# Designing a nanobody against enoyl-CoA hydratase 1

The target is enoyl-CoA hydratase 1 from Burkholderiales: MRIIESLDELKGLVGQEVAVSDWTEITQHQVNLFAEATGDHQWIHVDVERAKRESPFGAPVAHGFLTLSLLPMLMEKALKMSDVKMGVNYGLNRVRFTAPVPVGSRVRARVKLLEMGLLPPLPSAPALTGAQMTWAVTFEREGQERPVCVAETISRRYS

The starting nanobody, numbered sequentially along its chain: EVQLLESGGGLVQPGGSLRLSCAASGFLFDDYVLSWVRQAPGKGPEWVSGIMLANGEKYYARSVKGRFTISRDNSKNTLYLQMNSLRAEDTAVYYCARFRVNLGSGSTSVAMDYRGQGTLVTVSS

This is the structural model for those sequences.
């Protein structure tokens, strides 16, 4: 866990890897819940016995969007911003799913701060200082050198 | 036009080794997994091993892990399966196969779009 005490401290880290999350396991239960929530019940994710026999990965695999959806949790565990009053996951610029994530794999996120800039004050909270950060995020699978997902994300924070 | 041509099958004793080859012709994209699939007499198809073309990552069925090694010669468009410590249950027709893979959710798909004619491996005393 890295603790950042202010937006000014964070600005000094532009261009650097700011944090690396701990490993987390992706379970079949999570994959099944994600399938129910999104309607993507394709056999490669949820039909365990068929995936073991017929999938070219030899196992069921997580949805790529499930891996991406873990980012808020992974980032919260990797990086704490102690002076932030409110924040928004504003969007993404680009995402690529670069390798499969077999169920039972452990994944983590590496986060690099690409860019940081000031935002205009919120009309509803004009005393808060706002900043927009662009992050380069690399999702890694334990035991593999190549990433399973690469993403460029945008967050906004007010303090 | 895509063609997959297997060779290297034969009769071998238990504990023996064989090396299968698959000559691939046609256009290969990074979103493919080249694989070996086998079918034993009276059984359904069983995926054995594969290489993801985008990153070179190798995958093995649990039944063959540690005994079989998949490899690829990019300059010759040839896929290999080195089979060691062969057992009677490895007896099957072995097919070279191409899977198209889409990794994104909501549009995720895995489909075998081409398969060769196969090469017979018999493991018997």
């Amino acid at each position: 866990m890295r603790i950042i005490e202010s937006l000014d401290e964070l600005k000094g880290l532009v261009g650097q890897e700011v944090a690396v999350s701990d490993w987390t396991e992706i379970t079949q239960h999570q994959v099944n819940l994600f399938a129910e929530a999104t309607g993507d019940h394709q056999w490669i994710h949820v039909d365990v016995e068929r995936a073991k026999r017929e999938s070219p990965f030899g196992a069921p695999v997580a949805h790529g969007f499930l891996t991406l959806s873990l980012l808020p949790m992974l980032m919260e565990k990797a990086l704490k911003m102690s002076d932030v009053k409110m924040g928004v996951n504003y969007g993404l610029n680009r995402v690529r799913f670069t390798a499969p994530v077999p169920v039972g794999s452990r994944v983590r996120a590496r986060v690099k701060l690409l860019e940081m800039g000031l935002l205009p004050p919120l009309p509803s909270a004009p005393a808060l200082t706002g900043a927009q950060m662009t992050w380069a995020v690399t999702f890694e699978r334990e035991g593999q050198e190549r990433p399973v997902c690469v993403a460029e994300t945008i967050s906004r924070r007010y303090s | 036009e895509v063609q997959l041509l297997e060779s290297g099958g034969g009769l071998v004793q238990p504990g023996g080794s064989l090396r299968l080859s698959c000559a691939a012709s046609g256009f290969l994209f990074d979103d493919y997994v080249l694989s070996w699939v086998r079918q034993a007499p009276g059984k359904g198809p069983e995926w054995v091993s594969g290489i993801m073309l985008a990153n070179g990552e190798k995958y093995y069925a649990r039944s063959v892990k540690g005994r079989f090694t998949i490899s690829r010669d990019n300059s010759k468009n040839t896929l290999y399966l080195q089979m060691n410590s062969l057992r009677a249950e490895d007896t099957a027709v072995y097919y070279c196969a191409r899977f198209r893979v889409n990794l994104g959710s909501g549009s995720t798909s895995v489909a075998m779009d081409y398969r060769g004619q196969g090469t017979l491996v018999t493991v018997s005393s």

Every structure and binding outcome here is a computer prediction rather than a measurement.

1. What happens when the nanobody takes V to I at position 33, V to P at position 101 and S to R at position 109? The design ranks far worse than the start. Binder V33 in CDR1 and V101 in CDR3 originally rest against the target's P56–F57 loop, while S109 grazes target Q42. The mutant cannot be placed reliably, so the cause is unclear.

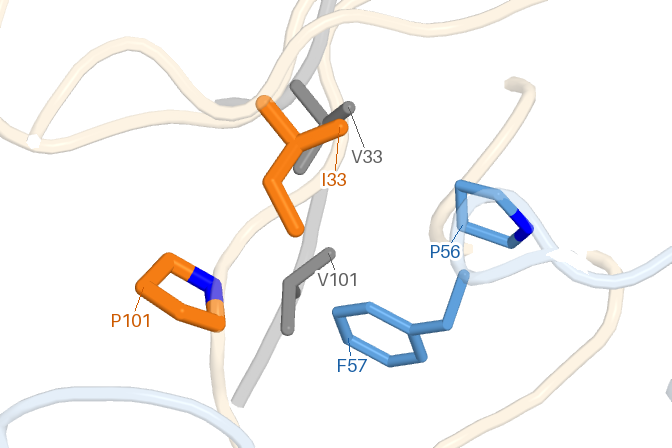
V to I at position 33 and V to P at position 101 near target P56 and F57, with old side chains gray, new ones orange and target residues blue. Only one of the repeated predictions is pictured each time, with dashes for its possible hydrogen bonds; a bond that most other predictions lack is treated as absent in the text.

2. How do G to A at position 106, T to S at position 108 and V to L at position 110 fare? Together, these CDR3 mutations score far below the start. Binder T108 and V110 had both touched target I44. Trimming one and enlarging the other may spoil that fit, but no dependable pose emerges to check.

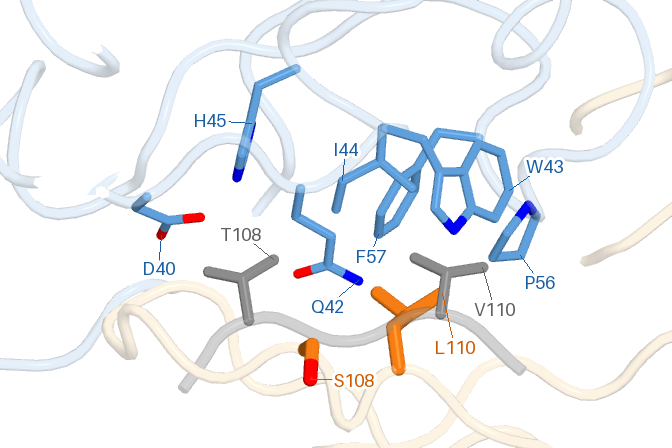
V to L at position 110 and T to S at position 108, near target I44, H45 and P56.

3. What about S to V at position 35, V to M at position 101, S to T at position 105 and T to P at position 108? Predicted affinity is much lower than the start's, and the placement is uncertain. Binder T108 had hydrogen-bonded to target Q42 through its backbone, which proline, rigid and lacking an amide hydrogen, could disturb.

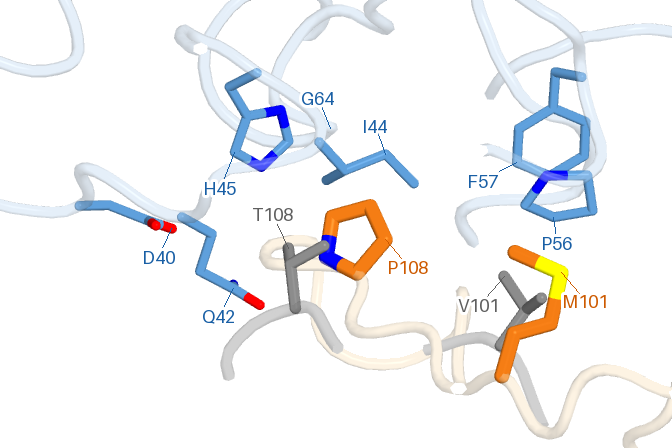
T to P at position 108 and V to M at position 101, near target Q42, I44 and F57.

4. Where do N to D at position 55, Y to K at position 59 and S to K at position 105 lead? The design underperforms the start heavily in silico, with no trustworthy pose. In CDR2, N55 had leaned on target R146, and Y59 on target F57 and P100. Lysine may be a poor substitute for an aromatic ring against those nonpolar residues.

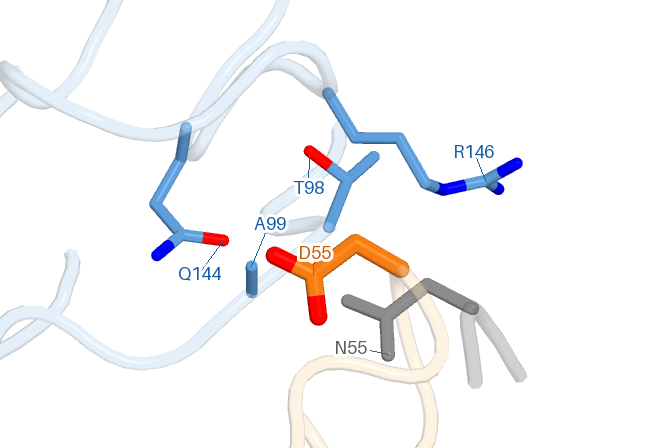
N to D at position 55, overlaid on the earlier pose near target Q144 and R146.

5. What does T to I at position 108 do? It outperforms the start in silico and becomes the running best. Binder I108 keeps the backbone hydrogen bond to target Q42 and still sits against the helical I44 and H45, where a more hydrophobic side chain plausibly fits better. Elsewhere, binder G106 gains a backbone hydrogen bond with target G64, and target F57 trades contact with binder V33 for M52.

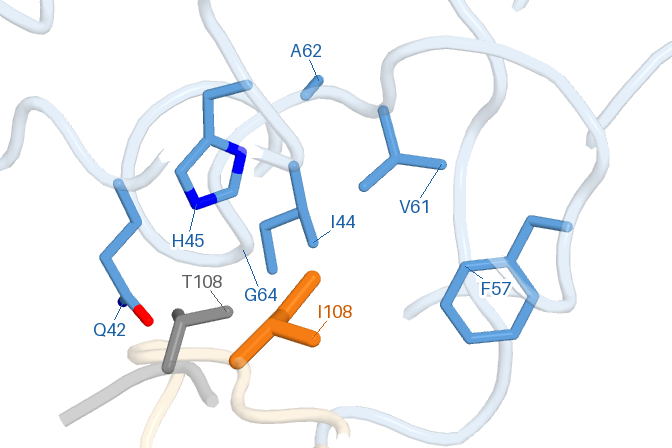
T to I at position 108, near target Q42, I44 and H45.

6. How about E to D at position 57, G to A at position 106 and I to L at position 108? This design ranks far worse than the running best. Binder E57 had formed a salt bridge with target R141, while G106 and I108 held target G64 and Q42 through their backbones. Even conservative swaps alter reach and shape, though the new geometry is too uncertain to read.

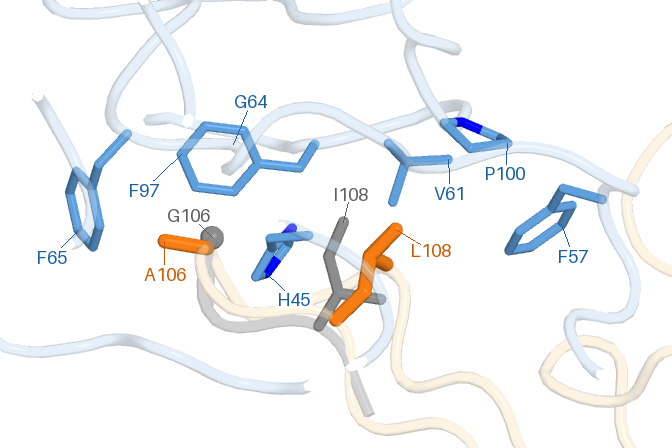
I to L at position 108 and G to A at position 106, near target H45 and G64.

7. What comes of F to Y at position 99, G to A at position 106 and A to D at position 111? The result scores below the running best. Binder residue 99 still meets target P56, and 111 still has no lasting contact. Binder A106 loses the hydrogen bond to target G64, only brushing D40 and F65, and binder M52 leaves target F57. Glycine may allow a backbone shape that alanine resists.

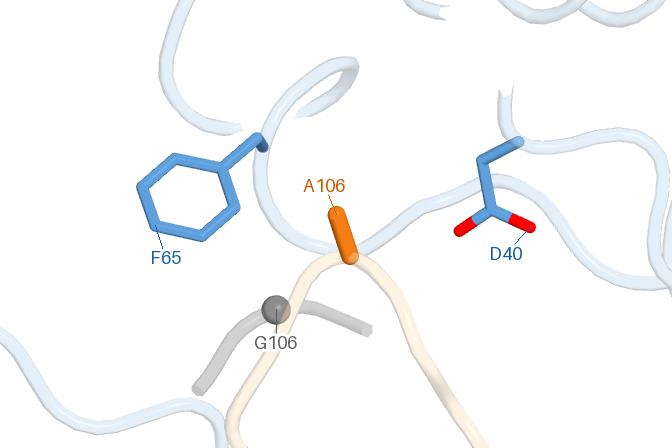
G to A at position 106 near target D40 and F65, with the old binder overlaid on the new pose.

8. And F to Y at position 99 alone? Predicted affinity is essentially unchanged, and the running best stays. Either ring lies against target P56, so the added hydroxyl seems harmless. That points to position 106 or 111 for the previous drop.

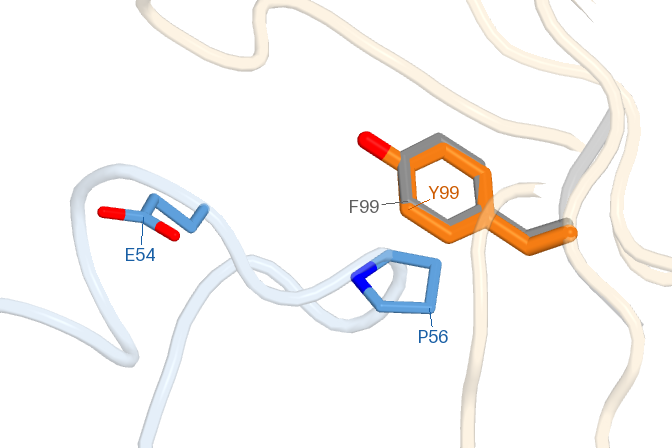
F to Y at position 99, near target E54 and P56.

9. What is the effect of E to Y at position 57? It underperforms the running best in silico. The CDR2 tyrosine still touches target Q144 and hydrogen-bonds to the backbone of target E145 and R146. However, the salt bridge to target R141 disappears, as does binder M52's contact with target F57. The charge pair appears to be worth more than the new bonds.

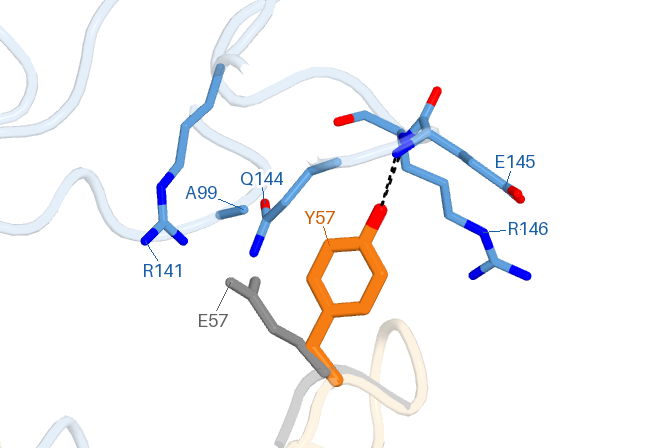
E to Y at position 57, near target R141, Q144, E145 and R146.

10. How do N to W at position 55, F to Y at position 99 and A to H at position 111 fare? Predicted affinity is higher, and all three enter the running best. Binder W55 keeps target R146 and extends onto A99 and P100, a nonpolar patch suited to its broad ring. Binder Y99 stays on target P56, and H111 finds no steady partner. Binder S107 gains a hydrogen bond to target D40, while M52 lets go of target F57 and P100. Tryptophan is a plausible contributor, but is not tested alone.

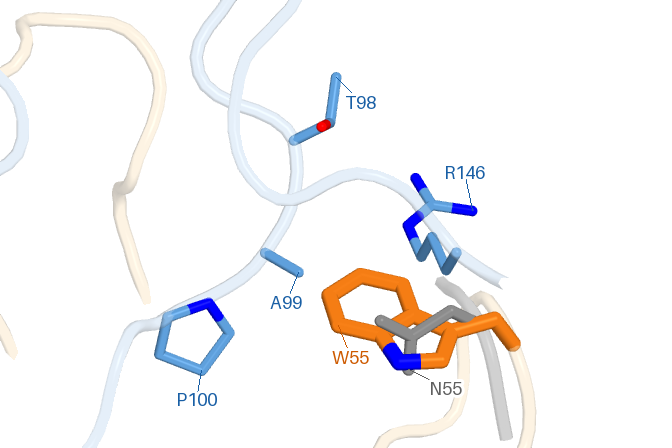
N to W at position 55, near target A99, P100 and R146.

11. What about Y to Q at position 99, S to I at position 105 and G to D at position 106? The design scores far below the running best and has no reliable pose. Binder Y99 had covered target P56, and G106 had bonded to the backbone of target G64 and F65. Losing the ring or crowding that close approach could each be costly.

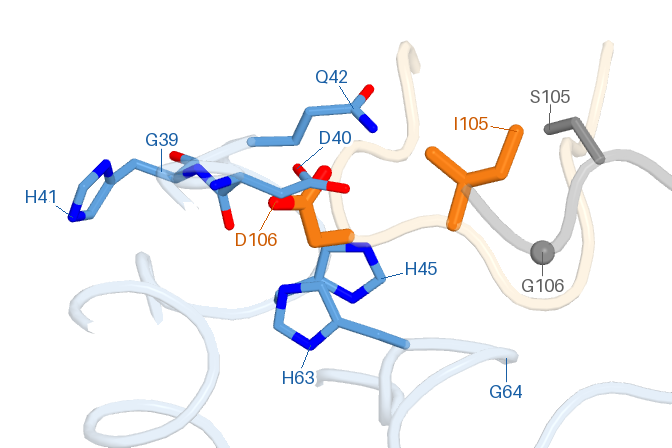
G to D at position 106 and S to I at position 105, overlaid on the earlier pose near target D40 and G64.

12. What follows from S to D at position 35, S to D at position 107 and I to M at position 108? Predicted affinity is far lower than the running best's. Binder S107 had hydrogen-bonded to target D40, so aspartate there might set two negative charges together. With the placement unresolved, this remains an inference.

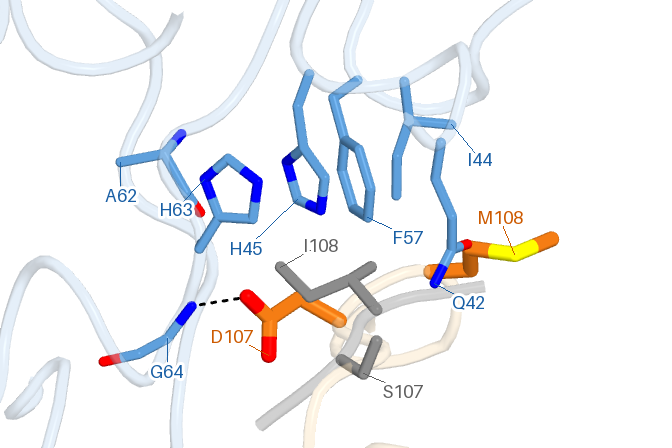
I to M at position 108 and S to D at position 107, near target Q42, I44 and H45.

13. Where do Y to M at position 59, G to S at position 106 and S to V at position 107 land? They rank far worse than the running best, without a convincing pose. The binder gives up its ring against target F57, its glycine beside target G64 and its hydroxyl for target D40. Any of these could matter.

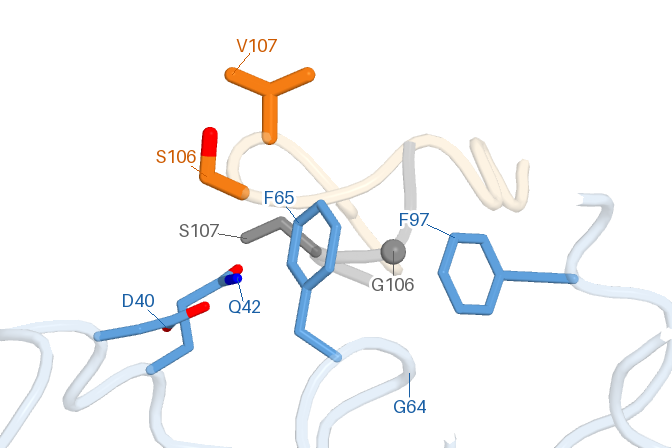
G to S at position 106 and S to V at position 107, overlaid on the earlier pose near target D40, G64 and F65.

14. What happens with V to I at position 101, S to G at position 107 and V to T at position 110? The design greatly underperforms the running best in silico. Binder I101 still meets target F57, but G107 loses the bond to target D40. Binder T110 keeps target P56 while exchanging W43 and F57 for I44. Even the binder's unchanged I108 loses target Q42 and H45, suggesting that CDR3 has shifted.

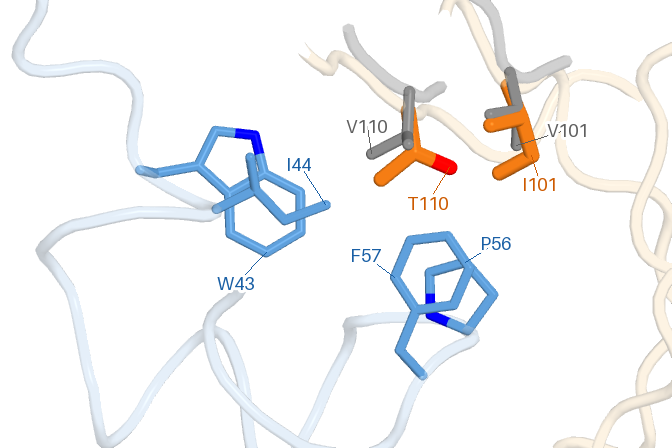
V to T at position 110 and V to I at position 101, near target W43, I44, P56 and F57.

15. How about W to N at position 55, E to D at position 57, G to A at position 106 and S to I at position 107? This scores far below the running best. The replaced residues had engaged target P100, R141, G64 and D40, respectively. CDR2 and CDR3 may both suffer, but the modelled complex is too uncertain to say.

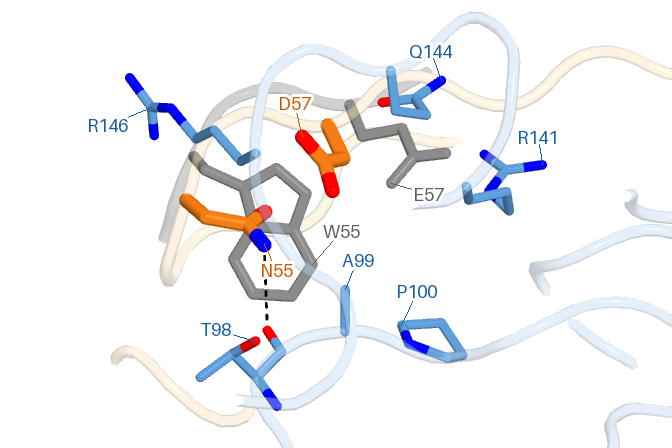
W to N at position 55 and E to D at position 57, near target P100, R141 and R146.

16. What comes of F to S at position 29, N to K at position 102, L to F at position 103 and S to R at position 107? The design ranks better and becomes the running best. Binder R107 turns the hydrogen bond with target D40 into a salt bridge and lies along target Q42. The larger F103 spreads beyond target A99 and P100 to F97 and T98. Binder residues 29 and 102 make no lasting contact before or after. Binder I108 trades target H45 for V61, while G106 loses target F65 and V110 loses target W43. Charge pairing and wider aromatic contact probably outweigh those losses, though neither is isolated.

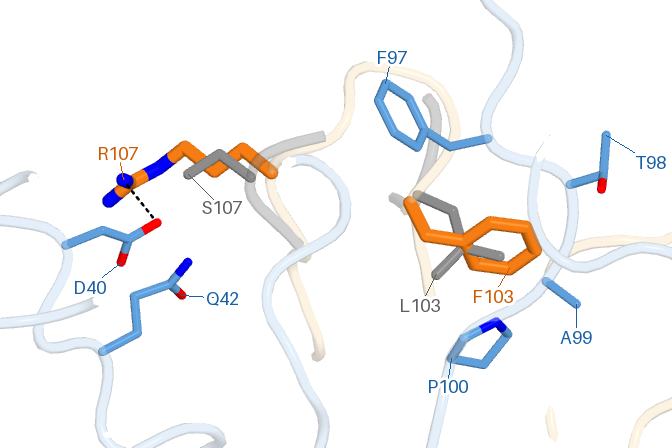
L to F at position 103 and S to R at position 107, near target D40, Q42, F97 and P100.

That design is the overall best, ranking far better than the start with a confidently predicted interface: EVQLLESGGGLVQPGGSLRLSCAASGFLSDDYVLSWVRQAPGKGPEWVSGIMLAWGEKYYARSVKGRFTISRDNSKNTLYLQMNSLRAEDTAVYYCARYRVKFGSGRISVHMDYRGQGTLVTVSS

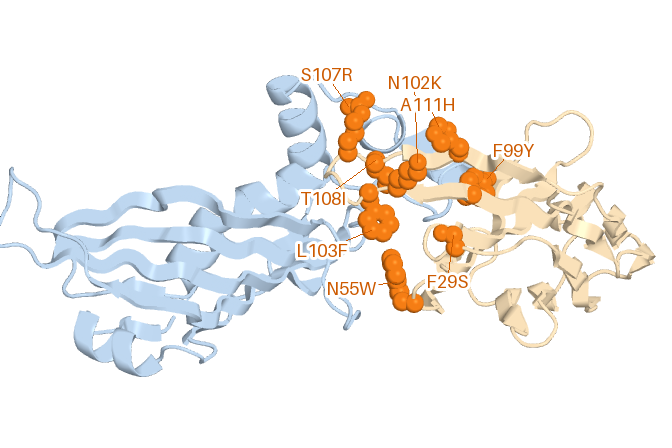
The final complex, with the target pale blue, the binder pale orange and side chains that differ from the start as orange spheres.

The predictions favor nonpolar and aromatic side chains around two target loops. Binder V33, framework W47, Y59, V101, V110 and either F or Y at position 99 surround the target's P56–F57 loop. The large rings of binder W55 and F103 cover target A99 and P100. At binder position 108, isoleucine is preferred to threonine beside target I44, with its backbone bonded to target Q42.

They also favor complementary charges, with binder E57 facing target R141 and binder R107 facing target D40, and a glycine at position 106 for the backbone bond to target G64.

The clearest mutation to avoid is E to Y at position 57. Replacing binder Y59, V101, G106 or V110, or putting an acidic or hydrophobic residue at position 107, also accompanies lower predicted affinity, although those mutations appear only in combination with others.